Client: What are the target and the starting antibody?

Consultant: The target is the FAD-binding domain of barley nitrate reductase: REKVRCRLVDKKSMSHNVRLFRFALPSPDQKLGLPVGKHVYVCASTGGKLCMRAYTPTSSVEEVGHVELLIKIYFKDEDPKFPAGGLMSQYLDALPLGAPVDIKGPVGHIEYA

The binder is an antibody Fv: VH: EVQLVESGGGLVQPGGSLRLSCAASGFTISNIYMHWVRQAPGKGLEWVGLIRSSNGYIIYDPKFQDRATISADNSKNTAYLQMNSLRAEDTAVYYCARTGYGPFDYWGQGTLVTVSS VL: DIQMTQSPSSLSASVGDRVTITCRASRDVYFYLNWYQQKPGKAPKVLIYYTDILGEGVPSRFSGSGSGTDYTLTISSLQPEDFATYYCLQSLESPYTFGQGTKVEIK

Predicted starting complex, target first:
């Protein structure tokens, strides 16, 4: 399975702790090729270490040129079991537009429209 | 307004120790990667290490790991660098910096450490 | 460790010139390449992060590009206030490593 190098192109607050992230694929005519009900891995370097977390896309399988993820942000001090909160979700919430993010699917292929 | 202010520099004899402070304002340091970077006079920039205090995540450049300790006091919104067994080659301006929206998006003004007998 | 090599180590140019500084990594840094400006006696200041994202308040004459191991900082029209030393930084993995710096002198 090959990672697809994406860039964050839009981030929309849906609530105080939910964001819709839009990532551009390397080519505007690419598809992610993810079967319905499957998840992708988001890979990013944070704190000098490459991290990977699973998310289910909200964009349709017919979507070309981008993939959208609806992500809950797990802030610090909201869950006593995880006082630091969700490190990847907080990283993504702070990420500037245009920043690199690698996305890897469970089937691992890209289709061109 | 984001600000970082280093303090605690000065003259130290070889073999001595120093503790540097980085007081932060305009943001809370606990979930932010706080870094220490140094620059010897007339030389380039050298990364020392980082801390994210909310989860105890600390990484050093291996060159410093046996004599540097990075810590934070969240109640004071302050990060620290303790250096031990100092040598003349440790003479440098020491900066703190953060990773916020991007790597080292804010730096302090630096504090000079001079190691001389 | 990832080694970063900048070129040139120094340059002189006239106001209005286009200036290009390059940074080569010993391994792919996957766009985790950042640029900083440092004036004498001052702390460094971010110019570009993640290859091509302009830092807040940075003039648009500064731009970044590159991929893989090869990255470039461009100043499209050099100004007198651009006299400084410029550093690249890879932020992909610890230890974070800087290039050795490029000193830009205005004629």
């Amino acid at each position: 399975r090959e990672k697809v190098r994406c860039r964050l192109v839009d981030k929309k607050s849906m609530s105080h702790n939910v964001r819709l992230f839009r990532f551009a694929l390397p080519s505007p005519d690419q598809k992610l090729g993810l079967p319905v009900g499957k998840h992708v891995y988001v890979c990013a370097s944070t704190g000098g270490k490459l991290c990977m977390r699973a998310y289910t896309p909200t964009s349709s399988v017919e979507e070309v040129g981008h993939v959208e993820l609806l992500i809950k942000i797990y802030f610090k001090d909201e869950d006593p079991k995880f006082p630091a909160g969700g490190l990847m979700s907080q990283y993504l919430d702070a990420l500037p537009l245009g920043a690199p993010v690698d996305i890897k699917g469970p089937v691992g292929h890209i289709e061109y429209a | 307004e984001v600000q970082l202010v280093e303090s605690g520099g000065g003259l130290v004899q070889p073999g001595g120790s120093l503790r540097l402070s980085c007081a932060a304002s305009g943001f809370t340091i606990s979930n932010i990667y706080m870094h220490w970077v140094r620059q010897a006079p007339g030389k380039g920039l050298e990364w020392v290490g980082l801390i994210r205090s909310s989860n105890g995540y600390i990484i050093y450049d291996p060159k410093f790991q046996d004599r540097a300790t990075i810590s934070a006091d969240n109640s004071k919104n302050t990060a620290y660098l303790q250096m031990n067994s100092l040598r003349a080659e440790d003479t440098a301006v020491y900066y703190c910096a953060r990773t916020g929206y991007g790597p080292f998006d804010y730096w302090g003004q630096g504090t000079l450490v001079t190691v001389s007998s | 460790d990832i080694q970063m090599t900048q070129s040139p180590s120094s340059l002189s140019a006239s106001v209005g010139d286009r200036v290009t500084i390059t940074c080569r990594a010993s391994r792919d840094v996957y766009f985790y390449l950042n640029w900083y400006q440092q004036k004498p006696g001052k702390a460094p200041k971010v110019l570009i992060y993640y290859t091509d994202i302009l830092g807040e308040g940075v003039p648009s004459r500064f731009s970044g590009s590159g991929s893989g191991t090869d990255y470039t900082l461009t100043i499209s029209s050099l100004q007198p206030e651009d006299f400084a030393t410029y550093y690249c930084l890879q932020s992909l993995e610890s230890p974070y490593t800087f290039g050795q710096g490029t000193k830009v002198e205005i004629k």

H: and L: mark its heavy and light chains, each numbered sequentially, and target residues have no prefix. All structures and binding effects here are computed, and none is measured.

Client: Where does the antibody sit?

Consultant: Both chains meet the target's Ser45 to Gly48 stretch, where a strand runs into a loop. The heavy chain also reaches Lys76, Ala84 and the helical Leu87 and Gln90. The light chain covers Leu95 to Pro100 and the strand bearing Arg5 and Arg7. Each variant is compared with the parent, the best design so far.

Client: What about H:Asn55 to Tyr, H:Tyr101 to Ala and L:Tyr30 to Ser together?

Consultant: Predicted stability stays about level, so the parent is kept. H:Tyr55 rests against Leu87, which the asparagine only grazed, while H:Ala101 stays marginal and L:Ser30 gives up the contact with Arg5. Hydrogen bonds from H:Asn31 and H:Arg52 to Gln90 also disappear. Gains and losses may cancel.

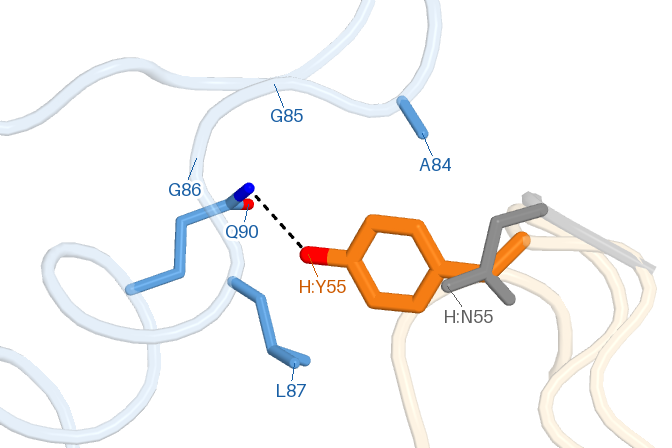
H:Asn55 to Tyr near Ala84, Leu87 and Gln90, with the old side chain gray, the new one orange and target residues blue. Here and below, any dashes link polar atoms that lie close in one sampled model; the text follows the consensus of the predictions, so the two can differ.

Client: And L:Ile53 to Leu, in CDR-L2?

Consultant: It is predicted to make little difference and is not kept. Leucine covers Gly98 and Ala99 as its isomer did, though L:Tyr50 loses Leu95 and Pro96, and L:Tyr30 loses Arg5.

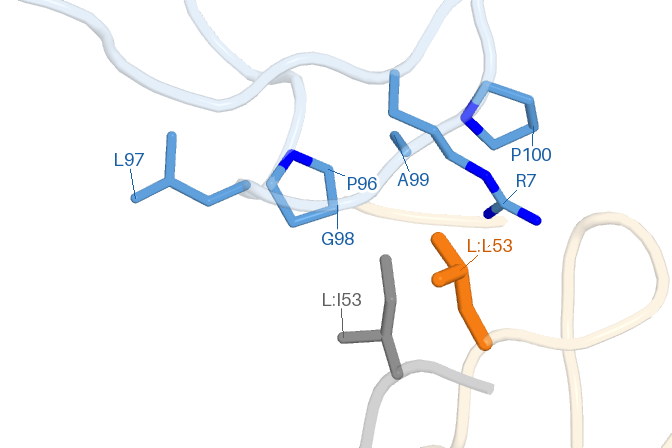
L:Ile53 to Leu beside Gly98 and Ala99.

Client: What does H:Tyr57 to Gln do in CDR-H2?

Consultant: It is predicted to destabilize the complex severely, leaving no reliable binding arrangement. The tyrosine lies against Gly47 and hydrogen-bonds to its backbone. Glycine leaves the backbone exposed to a flat ring, a fit that flexible glutamine probably cannot reproduce.

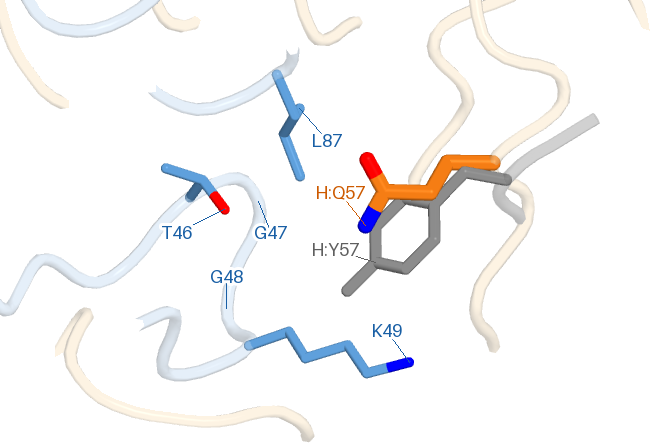
H:Tyr57 to Gln near Thr46, Gly47 and Gly48.

Client: How about H:Ser54 to Ala, in the same loop?

Consultant: The prediction hardly moves, and serine stays. Contact with Ala84 thins once the hydroxyl is gone, so it seems to contribute little.

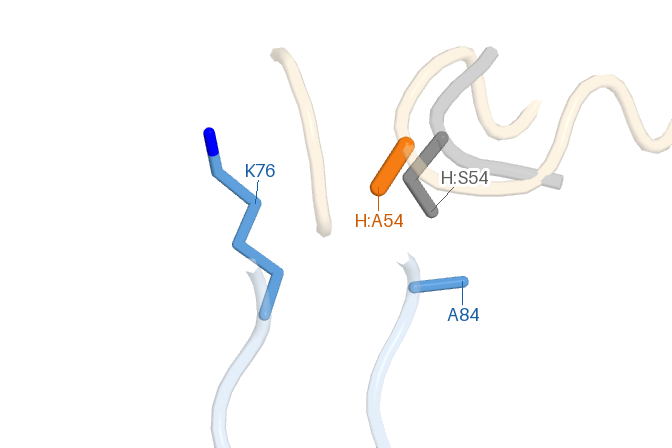
H:Ser54 to Ala near Lys76 and Ala84.

Client: Suppose we combine H:Ser30 to Asp, L:Tyr49 to Lys and L:Tyr50 to Leu?

Consultant: That is predicted to destabilize the complex greatly, and its placement becomes uncertain. In the parent, H:Ser30 hydrogen-bonds to Lys76, framework L:Tyr49 has no steady contact, and L:Tyr50 spans Leu95, Pro96, Ala99 and Pro100. Losing that broad ring is a plausible cause, but the changes cannot be separated.

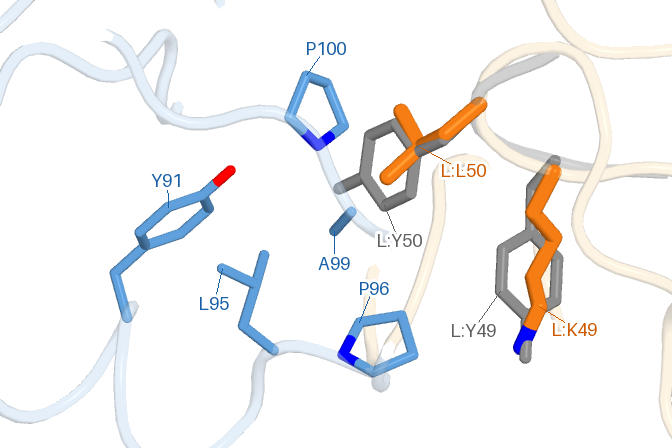
L:Tyr50 to Leu and L:Tyr49 to Lys, overlaid on the parent's pose near Leu95, Pro96 and Pro100.

Client: What about L:Tyr30 to Asp with L:Ile53 to Leu?

Consultant: Predicted stability is much the same, so neither is adopted. In CDR-L1, L:Asp30 trades contact with Arg5 for a salt bridge to Lys3, but nearby Asp102 may repel it. L:Leu53 still covers Gly98 and Ala99.

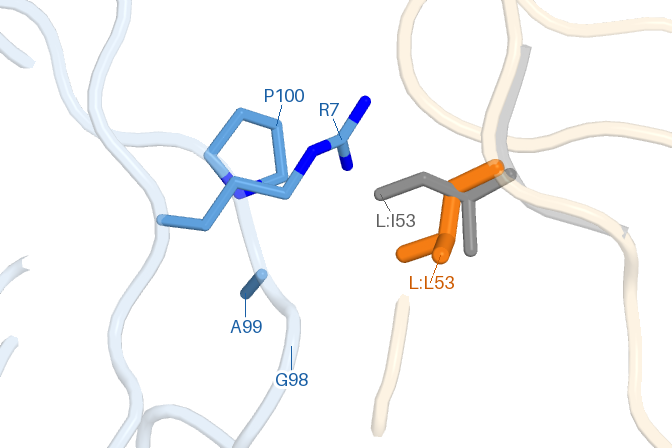
L:Ile53 to Leu near Gly98 and Ala99, with the parent overlaid on the new pose.

Client: And L:Ile53 to Tyr?

Consultant: This one is predicted to destabilize the complex. The ring leaves Gly98 and Ala99 for Arg5, Arg7 and Pro100, and the antibody shifts. The light chain gains contacts, but H:Asn31 loses Lys76 and Gln90, and H:Arg52 loses Leu87. Tyrosine may be too bulky for the original fit.

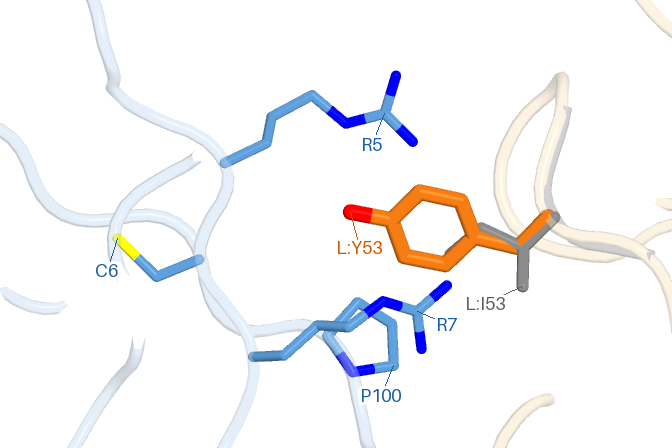
L:Ile53 to Tyr near Arg5, Arg7 and Pro100, with the parent overlaid on the new pose.

Client: What happens with H:Tyr101 to Ile, in CDR-H3?

Consultant: No real change is predicted, and the parent stands. Tyrosine only brushes Ala94 and Pro96. Isoleucine settles against Pro96, apparently too small a gain to matter.

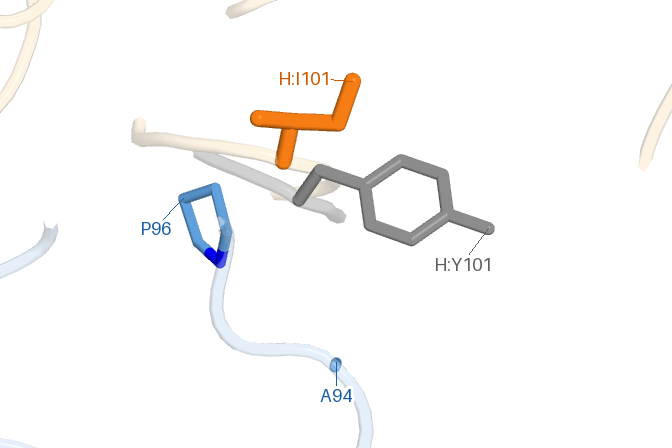
H:Tyr101 to Ile beside Ala94 and Pro96.

Client: Take H:Tyr33 to Asn, H:Tyr57 to Leu and H:Tyr101 to Arg together.

Consultant: They are predicted to destabilize the complex sharply, with no dependable docking. H:Tyr101 is peripheral, but H:Tyr33 and H:Tyr57 both press against Gly47. Removing those rings is the likely cause, though their shares are unknown.

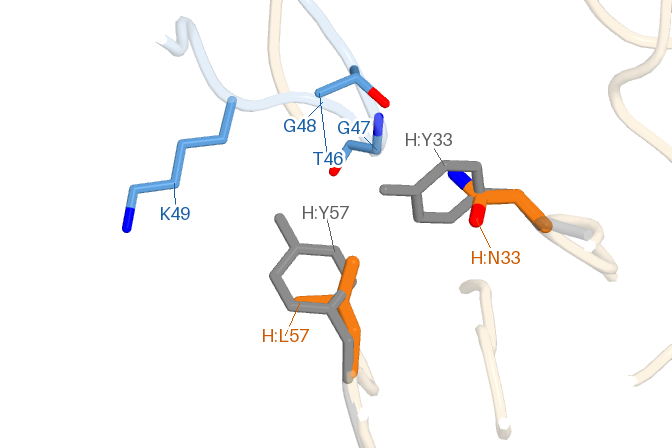
H:Tyr57 to Leu and H:Tyr33 to Asn, overlaid on the parent's pose around Gly47.

Client: What of H:Ile32 to Val, H:Tyr101 to Lys and L:Tyr30 to Asp?

Consultant: This variant is predicted to stabilize the complex and becomes the parent. Where tyrosine simply lay against Arg5, L:Asp30 forms a salt bridge and a backbone hydrogen bond, though Asp102 remains close. H:Val32, like isoleucine, makes no steady contact, and H:Lys101 only skims Ala94 and Pro96. L:Tyr50 loses Pro96 and Ala99. The charge pairing may help, but the aspartate brought no gain in its earlier combination, so no single change earns the credit.

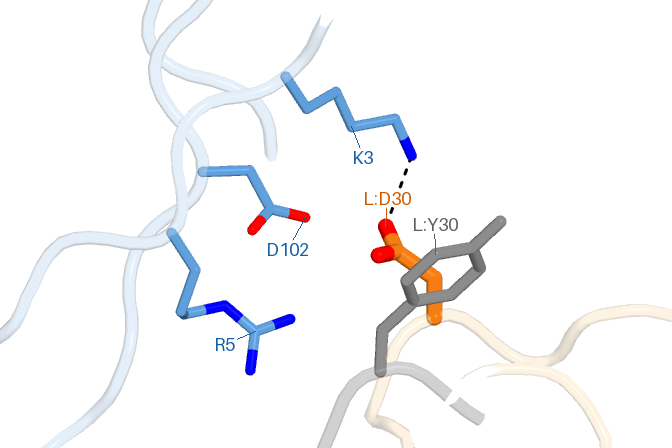
L:Tyr30 to Asp among Lys3, Arg5 and Asp102.

Client: How does H:Tyr33 to Leu fare, in CDR-H1?

Consultant: It is predicted to destabilize the complex heavily, and no convincing pose emerges. The parent's ring lies along Thr46 and Gly47. Leucine is shorter and branched, so hydrophobicity alone seems insufficient here.

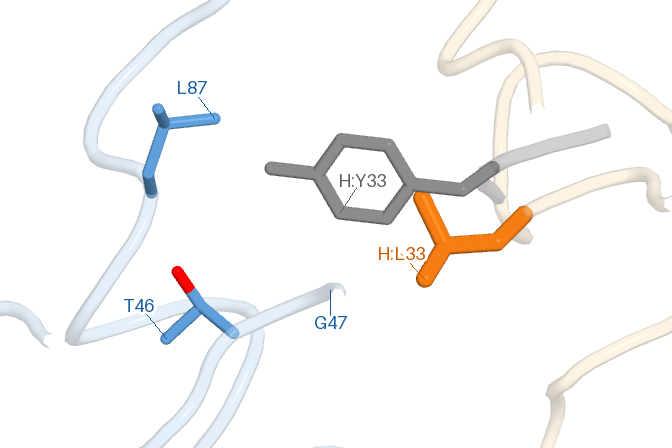
H:Tyr33 to Leu near Thr46, Gly47 and Leu87.

Client: And H:Tyr57 to Trp, L:Asp52 to Leu and L:Ser94 to Ile?

Consultant: The set is predicted to destabilize the complex greatly, leaving its geometry unresolved. It removes the tyrosine hydroxyl by Gly47 and L:Asp52's salt bridge with Arg7. It also adds bulk where L:Ser94 bonds backbone to backbone with Gly48. Any of these could be responsible.

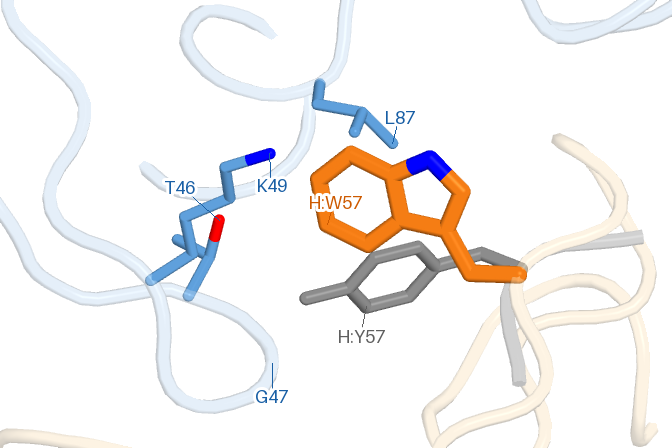
H:Tyr57 to Trp, overlaid on the parent's pose near Thr46, Gly47 and Lys49.

Client: What about L:Phe31 to Arg, L:Tyr49 to Asn and L:Leu92 to Pro?

Consultant: Together they are predicted to destabilize the complex severely, with no trustworthy placement. L:Phe31 lies against Arg5, which could repel another arginine. L:Leu92's backbone hydrogen-bonds to Ser45, and proline could distort that stretch of CDR-L3. L:Tyr49 has no steady contact to lose. The blame remains unassigned.

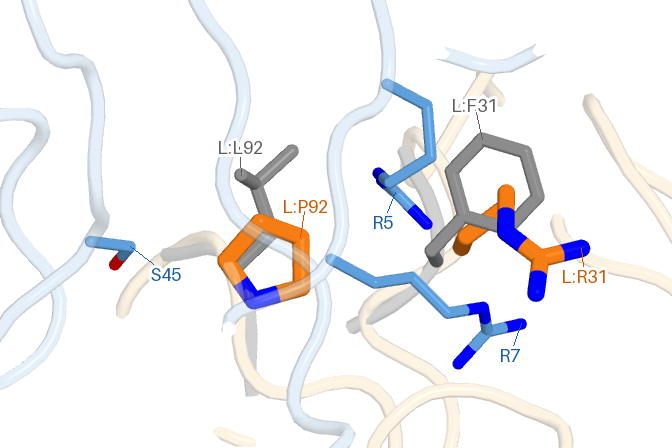
L:Leu92 to Pro and L:Phe31 to Arg, overlaid on the parent's pose near Arg5, Arg7 and Ser45.

Client: And H:Leu50 to Lys, in CDR-H2?

Consultant: That alone is predicted to destabilize the complex greatly, and the binding mode becomes unclear. Leucine sits against Gly47. Lysine would probably bury a charge there without an acidic partner.

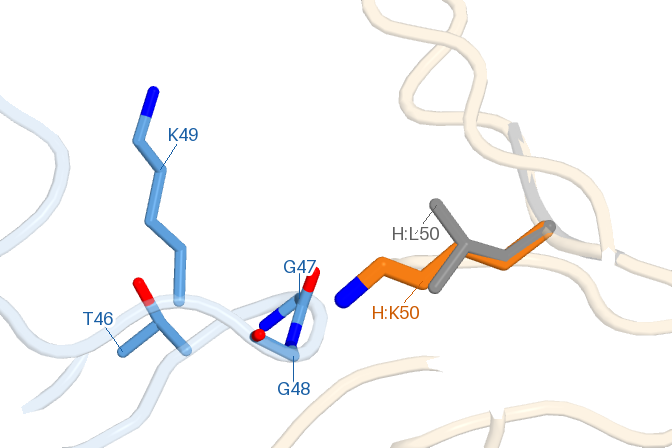
H:Leu50 to Lys, overlaid on the parent's pose near Gly47, Gly48 and Lys49.

Client: What does H:Tyr57 to Thr do with L:Asp30 to Lys?

Consultant: The pair is predicted to destabilize the complex sharply, without a settled pose. Threonine has a hydroxyl but lacks tyrosine's ring and reach toward Gly47. Lysine replaces the salt bridge to Arg5 with a like charge. Since replacing H:Tyr57 alone was already costly, the charge reversal's own effect is unknown.

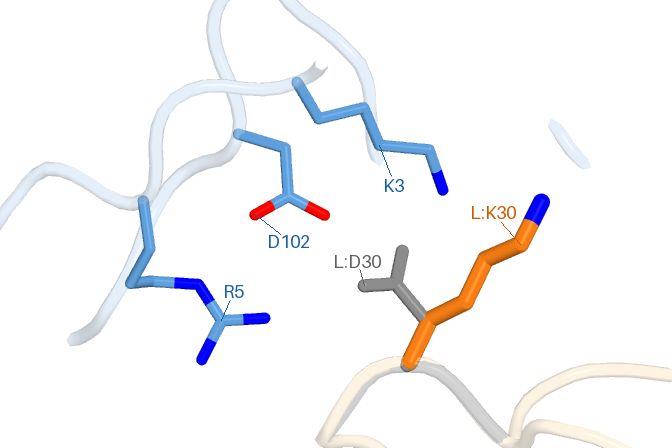
L:Asp30 to Lys, overlaid on the parent's pose near Lys3, Arg5 and Asp102.

Client: How about L:Ile53 to Leu on the present parent?

Consultant: Here it is predicted to stabilize the complex, and it is carried forward. Leucine keeps Gly98 and Ala99 and adds Pro96. L:Phe31 gains Asp102 and L:Leu92 gains the target's Leu50, though L:Asp30 loses its backbone hydrogen bond. The same change was neutral earlier, so its benefit appears to depend on the rest of the binder.

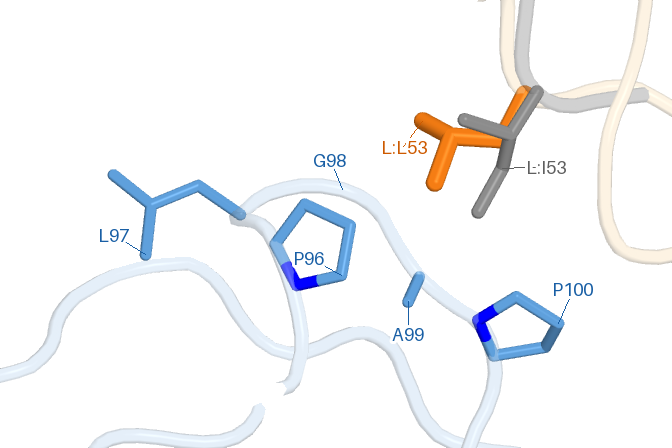
L:Ile53 to Leu beside Pro96, Gly98 and Ala99.

Client: And H:Gly100 to Asn with L:Tyr49 to Met?

Consultant: This variant is predicted to stabilize the complex and becomes the parent. In CDR-H3, H:Asn100 only grazes Ala94, as glycine did, and L:Met49 makes no steady contact either. The contacts do not explain the gain.

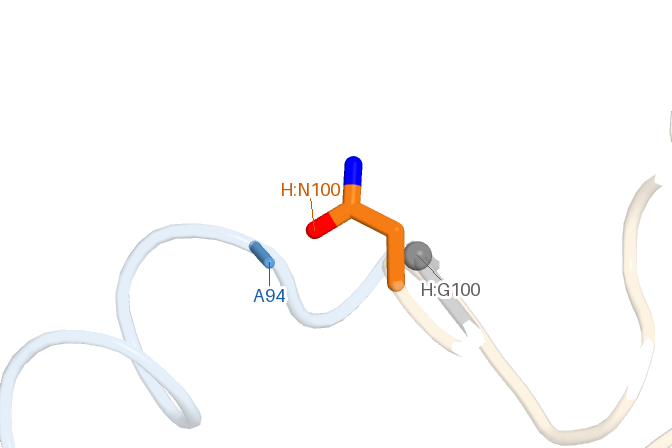
H:Gly100 to Asn near Ala94.

Client: What about H:Ser30 to Ile, L:Tyr32 to Phe and L:Leu53 to Tyr?

Consultant: They are predicted to destabilize the complex greatly, with no credible arrangement found. H:Ser30 touches Lys76, and L:Tyr32 lies along Ala44 and Ser45, hydrogen-bonding to the Ser45 backbone. Phenylalanine lacks the hydroxyl, and tyrosine at L:53 was already unfavorable alone. Several changes may contribute.

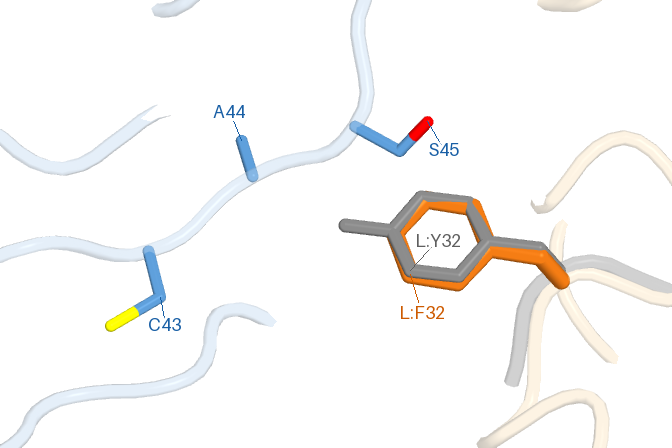
L:Tyr32 to Phe, overlaid on the parent's pose near Cys43, Ala44 and Ser45.

Client: Which design is best overall?

Consultant: The one carrying H:Val32, H:Asn100, H:Lys101, L:Asp30, L:Met49 and L:Leu53. It is predicted to form a far more stable complex than the start, and its interface is modelled with confidence: VH: EVQLVESGGGLVQPGGSLRLSCAASGFTISNVYMHWVRQAPGKGLEWVGLIRSSNGYIIYDPKFQDRATISADNSKNTAYLQMNSLRAEDTAVYYCARTNKGPFDYWGQGTLVTVSS VL: DIQMTQSPSSLSASVGDRVTITCRASRDVDFYLNWYQQKPGKAPKVLIMYTDLLGEGVPSRFSGSGSGTDYTLTISSLQPEDFATYYCLQSLESPYTFGQGTKVEIK

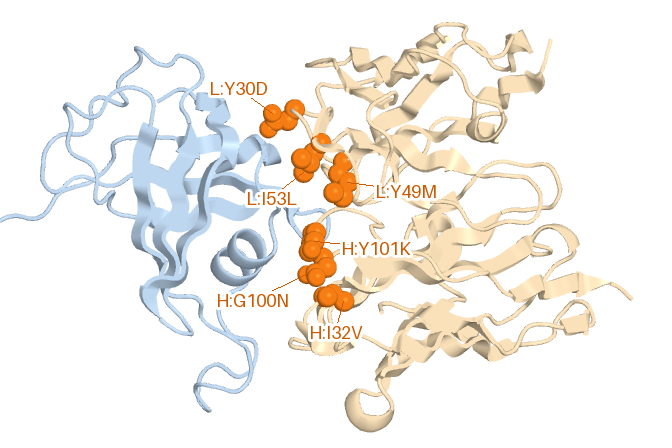
The whole final complex, with the target pale blue, the binder pale orange and side chains that differ from the start as orange spheres.

Client: So what does this target want from a binder?

Consultant: Above all, the predictions favor a close fit around Gly47, with tyrosines at H:33 and H:57 and nonpolar leucine at H:50. Single changes at each are very costly. They also favor designs that keep the hydrogen bonds from L:Tyr32 and L:Leu92 to Ser45, and from L:Ser94 and L:Tyr96 to Gly48, though none is tested alone.

Along Leu95 to Pro100, the preferred design uses aromatic L:Phe31 and L:Tyr50 and medium-sized, aliphatic L:Leu53. It meets Lys3, Arg5 and Arg7 with aspartates at L:30 and L:52, although the evidence for those rings and acids comes from combined changes. H:54 and H:101 appear more tolerant.

The predictions argue against removing the rings around Gly47, placing lysine at H:50 or putting tyrosine at L:53. Less certainly, they also discourage positive charges facing Arg5.